Student: The target is the DUF6794 domain-containing protein from Bacteria, and the binder is a small designed protein.
Target sequence: MGTDKPQNIEEAVSIVIDAMLSDQKEHLRQIREEDLINEHFGFSLWVRNLLGHWVPPTPEGEGYNPAHPDDISGEITEMIWRRLQNED
Starting binder sequence: VLKKKNLNLSDDEERRIELLALFFDISNEAAESGLSPKEIREMIKEIKKVYSETTNPDDIAEKFAEVFEKWLRRR

Predicted starting complex, target first:
Amino acid sequence: MGTDKPQNIEEAVSIVIDAMLSDQKEHLRQIREEDLINEHFGFSLWVRNLLGHWVPPTPEGEGYNPAHPDDISGEITEMIWRRLQNED
Amino acid sequence: VLKKKNLNLSDDEERRIELLALFFDISNEAAESGLSPKEIREMIKEIKKVYSETTNPDDIAEKFAEVFEKWLRRR
């Protein structure tokens, strides 16, 4: 529903899941945990482009945002992967 | 990007792999062409509808491209 930009990583994960094709979910589900890093130019690139290279808001009290889209998309990929493992 | 293998993949499996590659390519090219994340999500909703309603893989690929070109023209 209606949020143009996620306010936290859980919203970002939900956006990505809602955008995925079923065959895309099946592909990701079959990847072994140790191989997720190989998705940097695959699924994680797609995540970065889908979210506009989104990072979470700068933490309160910080003078800068330490997050990088490459790392955030990797976290999102892993979080989705874990959800897909548990759906069966 | 995805290559046809000299293995036991059926023609339907090969076409599904090609469609996933096309889906990735269209989504990534939309971002590179300047569509906003919101516009990309709306385009993807149309693409998912095509994917669910169309059974012939070649027709699906053509319709994916048509949706993409429609969104590029609207910019």
What do the reported effects rest on?

Tutor: Every structure and every effect here is computed, with a structure prediction model's view of the interface as the basis; nothing is measured.

Student: Trial 1 combines L20->V, R41->K and K48->M. In the starting design, L20 on helix 1 packs against target D23 and Q24. On helix 2, R41 lies against target I15, while K48 hydrogen-bonds to the backbone of target D18 and M20 and rests on A19. Do these mutations make this a weaker binder of the target?

Tutor: Yes, much weaker, by prediction, so the starting design remains the working design. The model no longer settles on a binding pose, which leaves no new contacts to read. One possible reason is that methionine cannot replace lysine's hydrogen bonds, but the three mutations aren't separated.

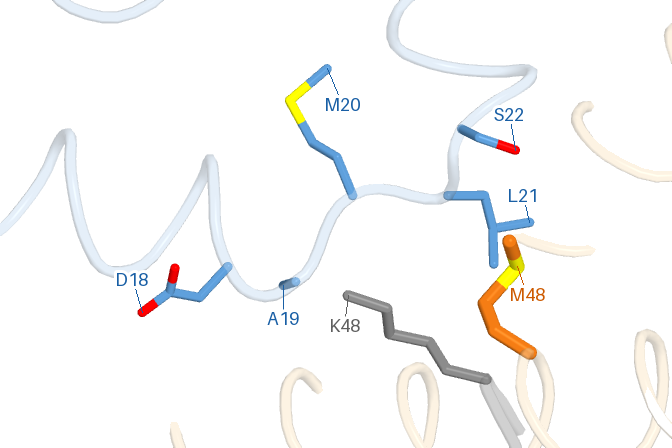
K48->M laid onto the earlier design's pose near target D18, A19, M20, L21 and S22, with the old side chain gray, the new one orange and the target's residues blue. The close-ups each come from a single predicted structure, whose polar contacts are dashed; only those that persist from model to model count as bonds in the text.

Student: Trial 2 returns to two of those positions with L20->N and R41->V. The old L20 packs on target D23 and Q24, and R41 on target I15. Does the pair weaken predicted binding?

Tutor: It does, by a wide margin, and the working design is unchanged. Again no trustworthy pose emerges. Asparagine is polar where leucine is greasy, and valine drops arginine's charge; either could plausibly hurt, and the trial can't say which does.

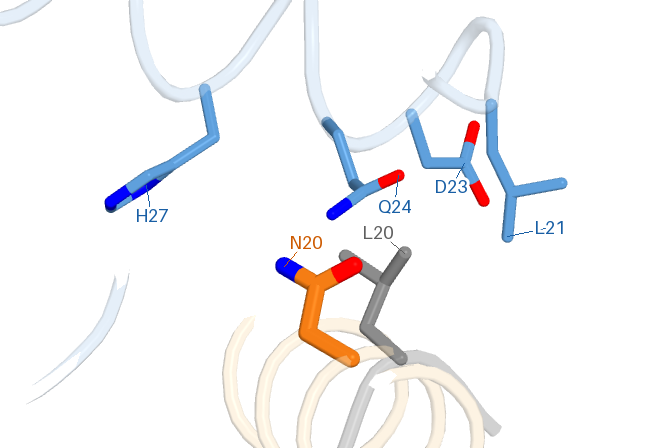
L20->N with target L21, D23, Q24 and H27.

Student: Trial 3 makes F24->I, A31->E and I44->K. F24 sits on helix 1 against target Q24, F43 and W46. A31, further along that helix, touches target N49, and I44 on helix 2 packs on target A19. If we make all three, do we lose predicted affinity?

Tutor: We lose a great deal of it, and the working design stands. The binding pose dissolves in the model. Two of the changes put a charge where a small or greasy side chain had been in contact, which is a likely source of trouble, though F24->I may contribute.

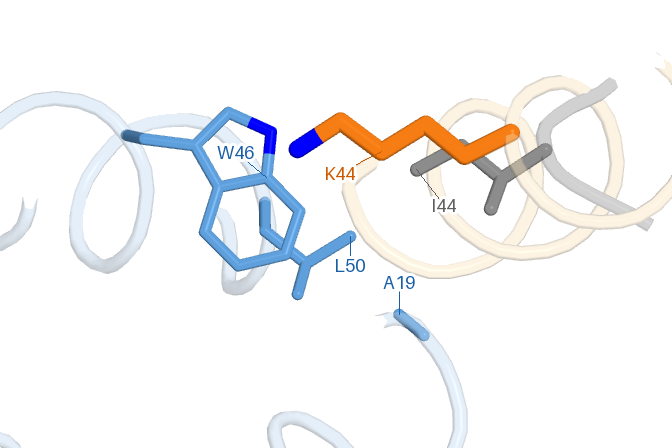
I44->K laid onto the earlier design's pose, with target A19, W46 and L50.

Student: Trial 4 pairs K38->R with R41->E, both on helix 2. K38 forms a salt bridge with target D4, and R41 packs on target I15. How does this variant compare with the working design in predicted affinity?

Tutor: It falls far short, so nothing is carried forward. The model offers no dependable pose. K38->R keeps its positive charge, whereas R41->E reverses one in a region that includes the acidic D4. That makes the glutamate the likelier culprit, but only as an inference.

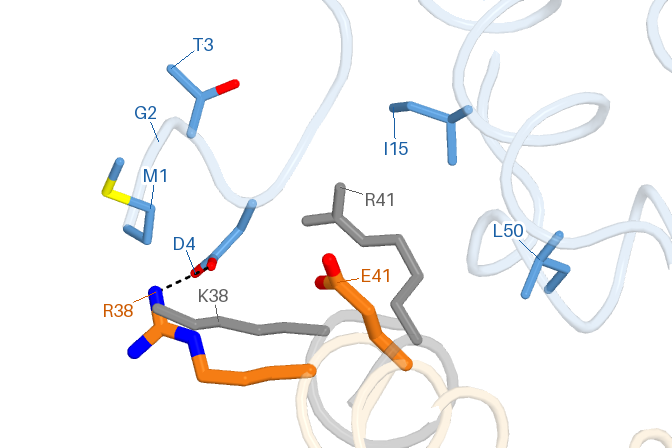
K38->R and R41->E with target M1, G2, T3, D4, I15 and L50.

Student: Trial 5 brings in two tryptophans, N28->W and K48->W. N28 on helix 1 hydrogen-bonds to target N49, and K48 on helix 2 holds the backbone of target D18 and M20 while resting on A19. Is complex formation favoured or disfavoured by the change?

Tutor: Strongly disfavoured, according to the prediction, and the working design is kept. Once more the model finds no reliable arrangement. Tryptophan is far bulkier than asparagine and lacks lysine's charge, so crowding or lost polar contacts may be to blame.

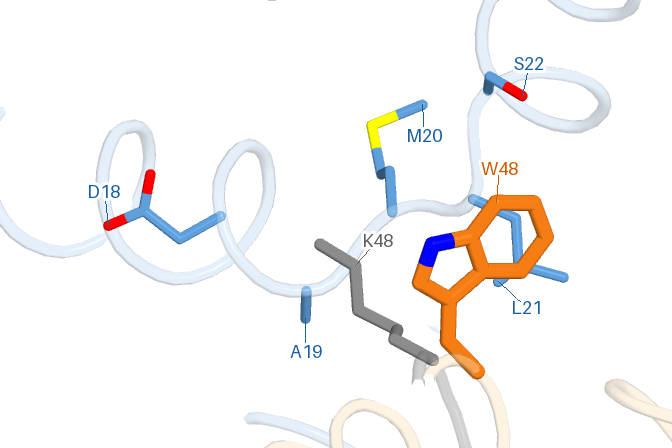
K48->W laid onto the earlier design's pose, with target D18, A19, M20, L21 and S22.

Student: Trial 6 has F23->I, K48->N and Y51->N. F23 on helix 1 packs on target L21, Q24 and W46. K48 makes its backbone hydrogen bonds to target D18 and M20, and Y51 on helix 2 packs on target L21 and D23 and hydrogen-bonds to D23. Does this make a weaker binder?

Tutor: Yes, a weaker one is predicted, and the working design doesn't change. This time there is a pose to inspect. I23 keeps only target L21, N48 hydrogen-bonds to the backbone of A19 instead, and N51 scarcely reaches L21. All three new side chains are smaller, so lost contact is a reasonable explanation for the group.

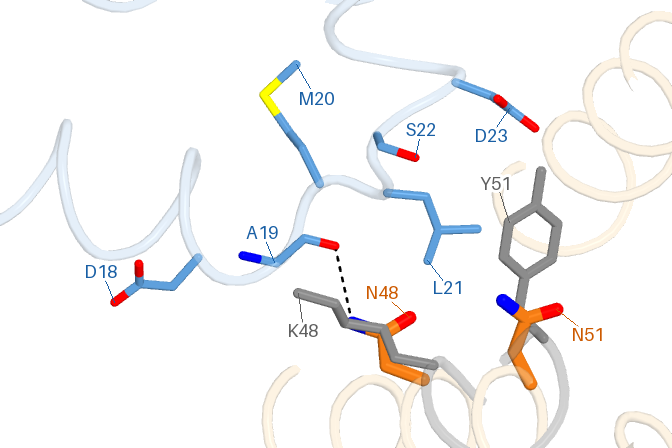
K48->N and Y51->N with target D18, A19, M20, L21, S22 and D23.

Student: Trial 7 makes R16->K and L20->I on helix 1. R16 has a salt bridge with target D23, and L20 packs on target D23 and Q24. Does this weaken predicted binding?

Tutor: No, it strengthens it, and both mutations are carried forward. K16 still lies against target D23, though without the modelled salt bridge. I20 keeps D23 and Q24 and adds H27, and that extra contact may help. The two changes come together, so neither earns the credit alone.

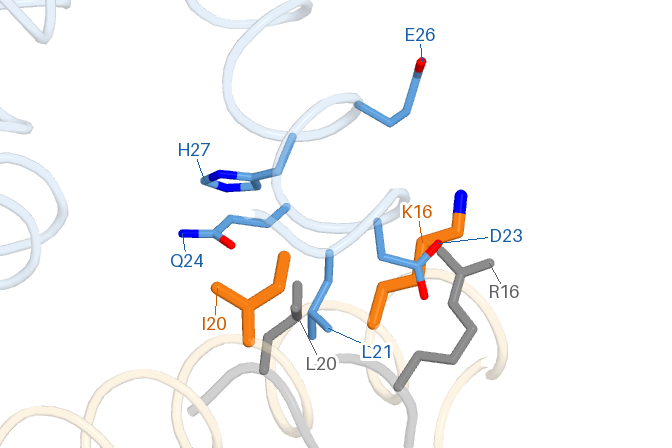
R16->K and L20->I with target L21, D23, Q24, E26 and H27.

Student: Trial 8 tries F24->L, P37->I and K48->N. In the working design, F24 packs on target Q24, G42, F43 and W46, P37 at helix 2 packs on target L51, and K48 holds the backbone of D18 and M20. If we make these, do we lose affinity?

Tutor: Predicted affinity falls, and the working design stays put. L24 keeps only target W46, while I37 still meets L51. N48 now packs on L21 and has lost its hydrogen bonds. Leucine has no aromatic ring and asparagine is shorter than lysine, so either could account for the drop.

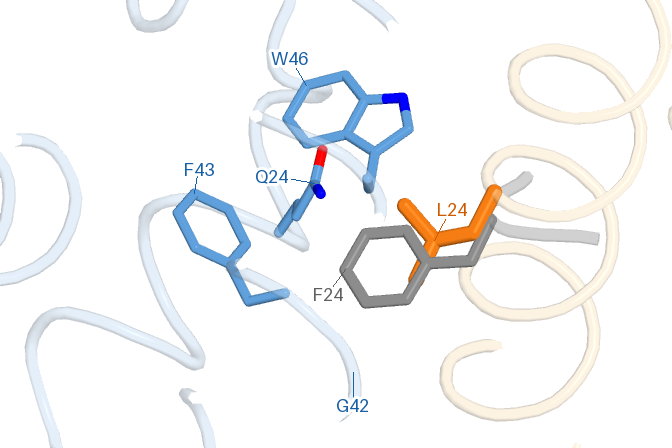
F24->L with target Q24, G42, F43 and W46.

Student: Trial 9 makes L19->I, K38->R and F64->H. L19 on helix 1 has no steady target contact, K38 only grazes target D4, and F64 on helix 3 packs on target L21. How does the variant compare with the working design?

Tutor: It is predicted to bind less well, so none of it is kept. R38 does pack on target D4, but H64 loses L21, and unmutated Y51 lets go of D23. Histidine is more polar than phenylalanine, which may suit greasy L21 poorly. The loss can't be pinned on one mutation.

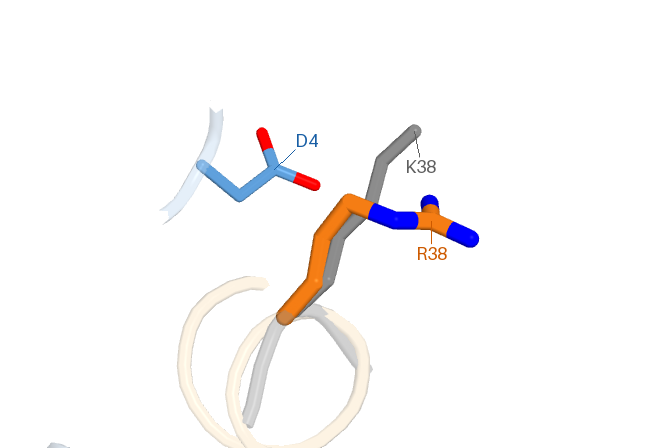
K38->R with target D4.

Student: Trial 10 makes K16->S, F24->Y and Y51->H. K16 packs on target D23, and F24 on target Q24, G42, F43 and W46. Y51 packs on L21 and D23 and hydrogen-bonds to S22 and D23. Is complex formation favoured or disfavoured?

Tutor: Favoured, the model predicts, and all three mutations join the working design. S16 hydrogen-bonds to target D23, Y24 keeps all four of F24's contacts, and L19 now packs on target L21. H51, however, hardly touches D23. With contacts both won and lost, the interface doesn't explain the gain.

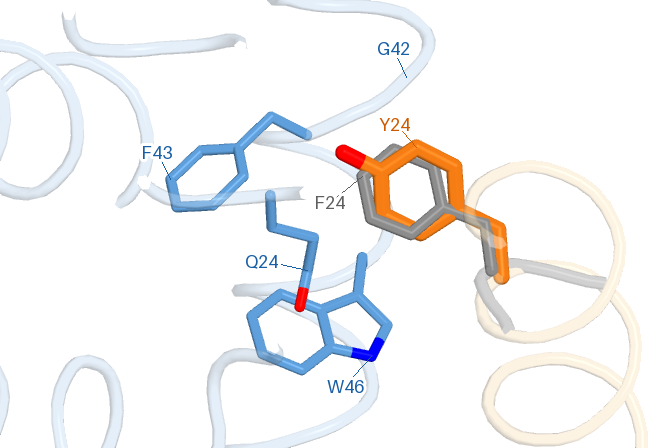
F24->Y with target Q24, G42, F43 and W46.

Student: Trial 11 makes Y24->M, K38->R and I40->L. Y24 packs on target Q24, G42, F43 and W46, K38 on target M1, and I40 on helix 2 only brushes target N49 and L50. Does this make a weaker binder?

Tutor: No, a stronger one is predicted, and all three are carried forward. M24 touches fewer residues, just target G42 and W46. R38 forms a salt bridge with D4, and L40 packs on L50. Those last two contacts may outweigh what position 24 gives up, but the trial doesn't separate them.

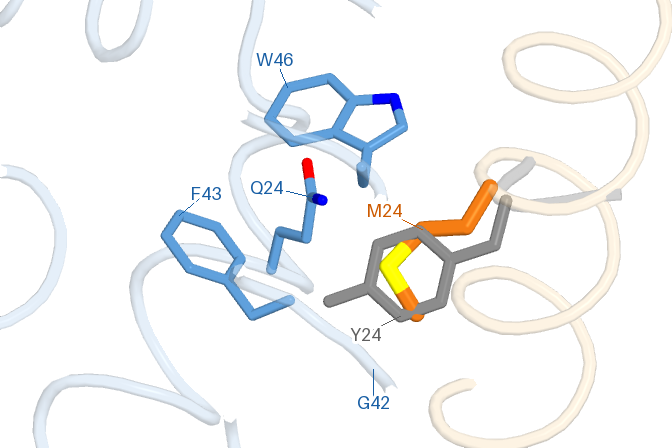
Y24->M with target Q24, G42, F43 and W46.

Student: Trial 12 makes P37->V and V50->I, both on helix 2. P37 packs on target L51, and V50 has no steady target contact. Does the pair weaken binding?

Tutor: Yes, predicted binding weakens, and the working design is retained. V37 still packs on L51, and I50 still touches nothing steadily. Elsewhere, L19 loses target L21 and D23 and M24 loses G42, while K48 and H51 gain contacts. Why such mild swaps should cause this isn't clear from the contacts.

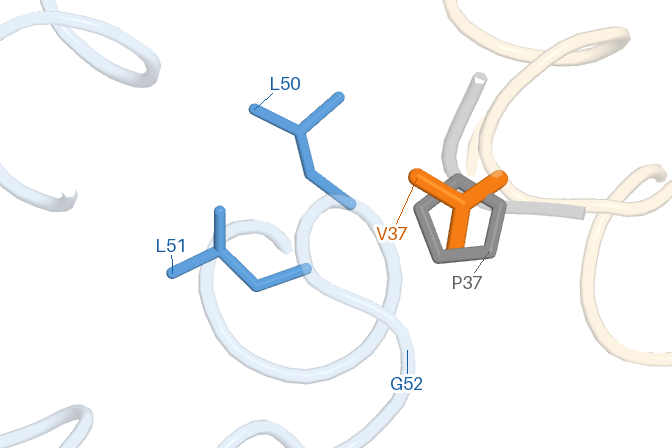
P37->V with target L50, L51 and G52.

Student: Trial 13 makes N28->A, R38->K and L40->F. N28 hydrogen-bonds to target N49, R38 has its salt bridge with target D4, and L40 packs on target L50. If we make these, do we lose affinity?

Tutor: Yes, a large loss is predicted, and nothing is carried forward. A28 barely meets N49 and K38 has no steady contact, though F40 packs on both N49 and L50. Alanine's side chain cannot hydrogen-bond, so two polar links vanish together, which probably matters more than the added ring contact.

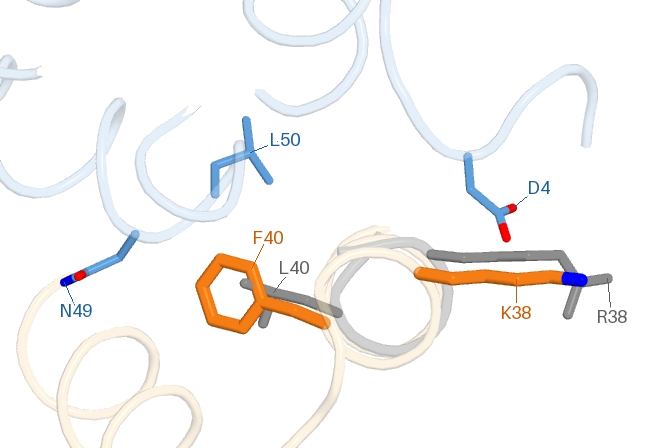
R38->K and L40->F with target D4, N49 and L50.

Student: Trial 14 makes M24->E, A31->K and I44->V. M24 packs on target G42 and W46, A31 on target N49, and I44 on target A19. How does it compare with the working design?

Tutor: Far worse, in the model's estimate, so the working design holds. No credible pose survives. I44->V is a mild trim, while the other two place charges at positions that had been making nonpolar contact, so those are the likelier cause.

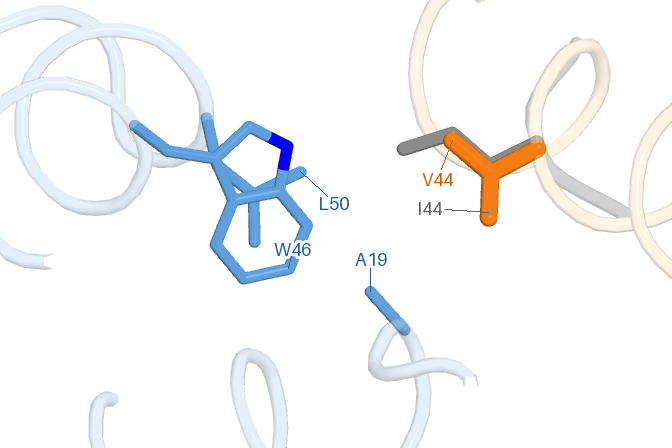
I44->V laid onto the earlier design's pose, with target A19, W46 and L50.

Student: Trial 15 makes K48->Q and R75->Q. K48 hydrogen-bonds to the backbone of target D18 and M20, and R75, in a loop, has no steady contact. Is complex formation favoured or disfavoured?

Tutor: Neither; predicted formation is essentially unaffected, and the working design is left as it was. Q48 hydrogen-bonds to the backbone of target D18, A19 and M20 and packs on A19. Glutamine is uncharged yet long and polar, which suggests that hydrogen bonding here doesn't require a charge.

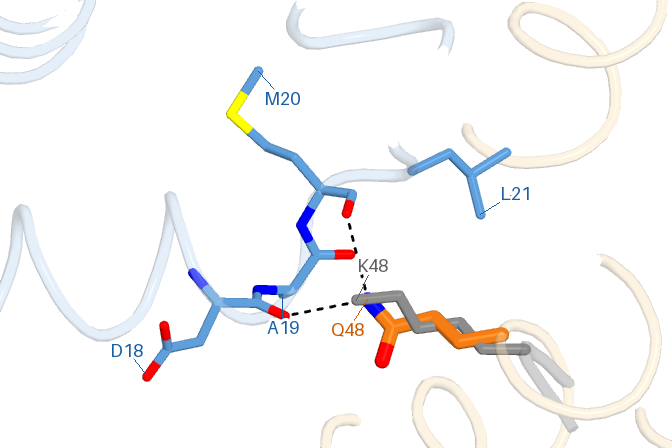
K48->Q with target D18, A19, M20 and L21.

Student: Trial 16 makes F23->L, S27->N and I44->L. F23 packs on target L21, Q24 and W46. S27 on helix 1 hydrogen-bonds to W46 and packs on it, and I44 packs on target A19. Does this make a weaker binder?

Tutor: Yes, a much weaker one by prediction, and the working design persists. L23 loses W46, N27 hydrogen-bonds to W46's backbone, and L44 swaps A19 for W46. Losing an aromatic ring beside the tryptophan may be costly, but the other two changes are not ruled out.

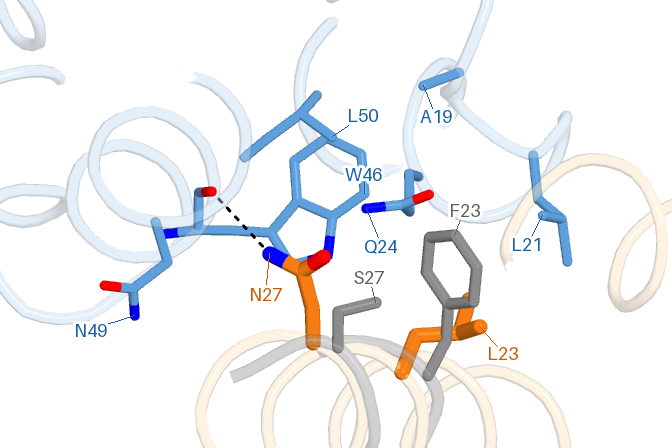
F23->L and S27->N with target A19, L21, Q24, W46, N49 and L50.

Student: Trial 17 makes S16->K and P37->V. S16 hydrogen-bonds to target D23, and P37 packs on target L51. Does this weaken binding?

Tutor: It does, the prediction says, so neither mutation is adopted. K16 packs on D23 without the hydrogen bond, and V37 only skims D4, L50, L51 and G52. Weaker contact at both sites fits the result, without showing which counts for more.

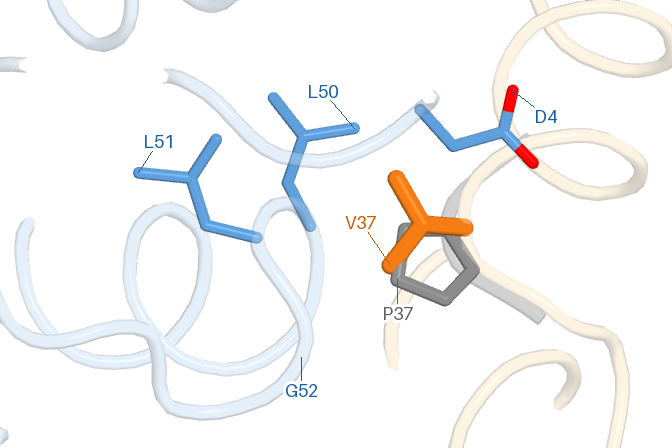
P37->V with target D4, L50, L51 and G52.

Student: Trial 18 makes L19->D, R38->E and L40->Y. L19 packs on target L21 and D23, R38 has its salt bridge with target D4, and L40 packs on target L50. If we make these, do we lose affinity?

Tutor: Yes, a great deal of predicted affinity, and the working design is untouched. D19 sits near target D23, E38 has no steady contact, and Y40 still packs on L50. Acid facing acid should repel, which probably counts against both D19 and E38.

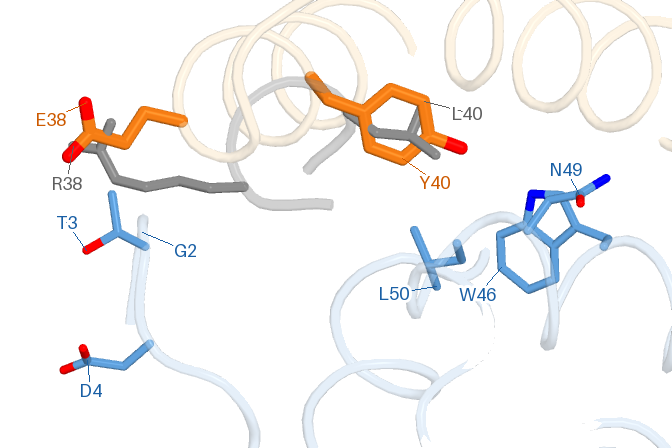
R38->E and L40->Y with target G2, T3, D4, W46, N49 and L50.

Student: Trial 19 makes S16->K and E53->R. S16 hydrogen-bonds to target D23, and E53 on helix 2 has no steady target contact. How does it compare with the working design?

Tutor: It is predicted to fall short, and the working design is kept. K16 packs on D23 but lacks serine's hydrogen bond, and L19 loses L21 and D23. R53 also touches nothing steadily, so position 16 is the more likely source, though E53->R isn't excluded.

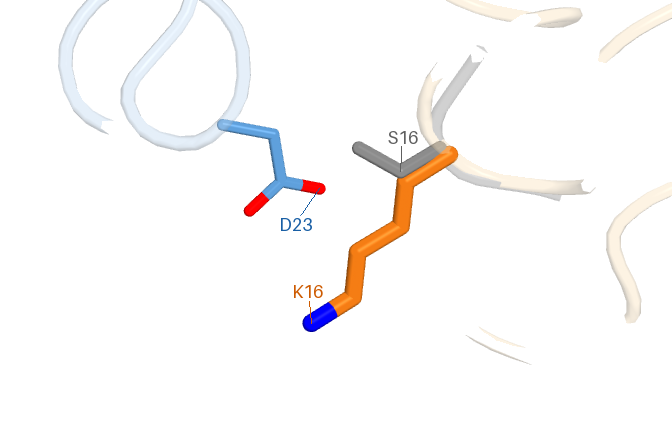
S16->K with target D23.

Student: That is the last trial. Which design comes out best?

Tutor: The working design set in trial 11, predicted to be far better than the start. It differs by R16->S, L20->I, F24->M, K38->R, I40->L and Y51->H.
Final binder sequence: VLKKKNLNLSDDEERSIELIALFMDISNEAAESGLSPRELREMIKEIKKVHSETTNPDDIAEKFAEVFEKWLRRR

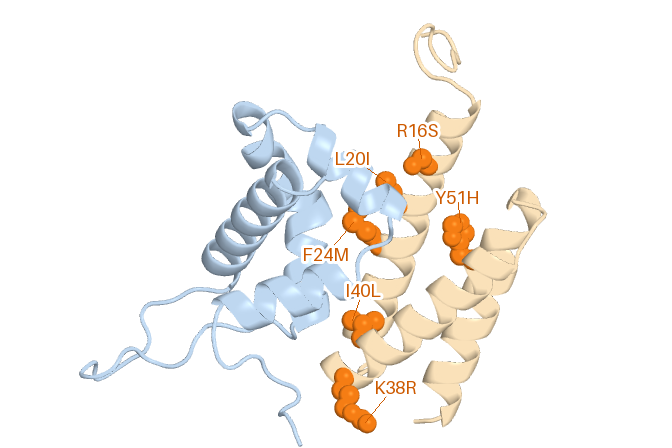
The whole final complex, with the target pale blue, the binder pale orange and the side chains that differ from the start shown as orange spheres.

Student: So what does this target want from a binder?

Tutor: The predictions favor two helices with greasy contacts and a few well-placed polar ones. On helix 1, position 20 wants a greasy side chain, with isoleucine in the best design, against target D23, Q24 and H27. Position 23 favors phenylalanine beside L21, Q24 and W46; isoleucine and leucine both appear in weaker variants. Position 24 accepts phenylalanine, tyrosine or methionine near W46, while variants with isoleucine, leucine or glutamate there do worse. N28 hydrogen-bonds to N49, and small A31 fits beside it; charges at 31 appear only in failing combinations.

On helix 2, position 38 wants a positive charge for D4. Arginine does well in the best design, but it also appears in losing combinations, so it is no guarantee. Position 48 wants a long side chain that can hydrogen-bond to the backbone of D18 and M20: lysine or glutamine, rather than asparagine, methionine or tryptophan. Keeping R41, I44, P37 and L40 is the cautious choice, since every later change to them accompanies a loss, though never alone.

Near D23, serine at 16 looks better than lysine, and an acid at 19 is best avoided. Above all, avoid acids facing D4 or D23, and charges in the greasy contacts around W46 and A19. Most of these mutations were tried in groups, so these are leanings, not rules.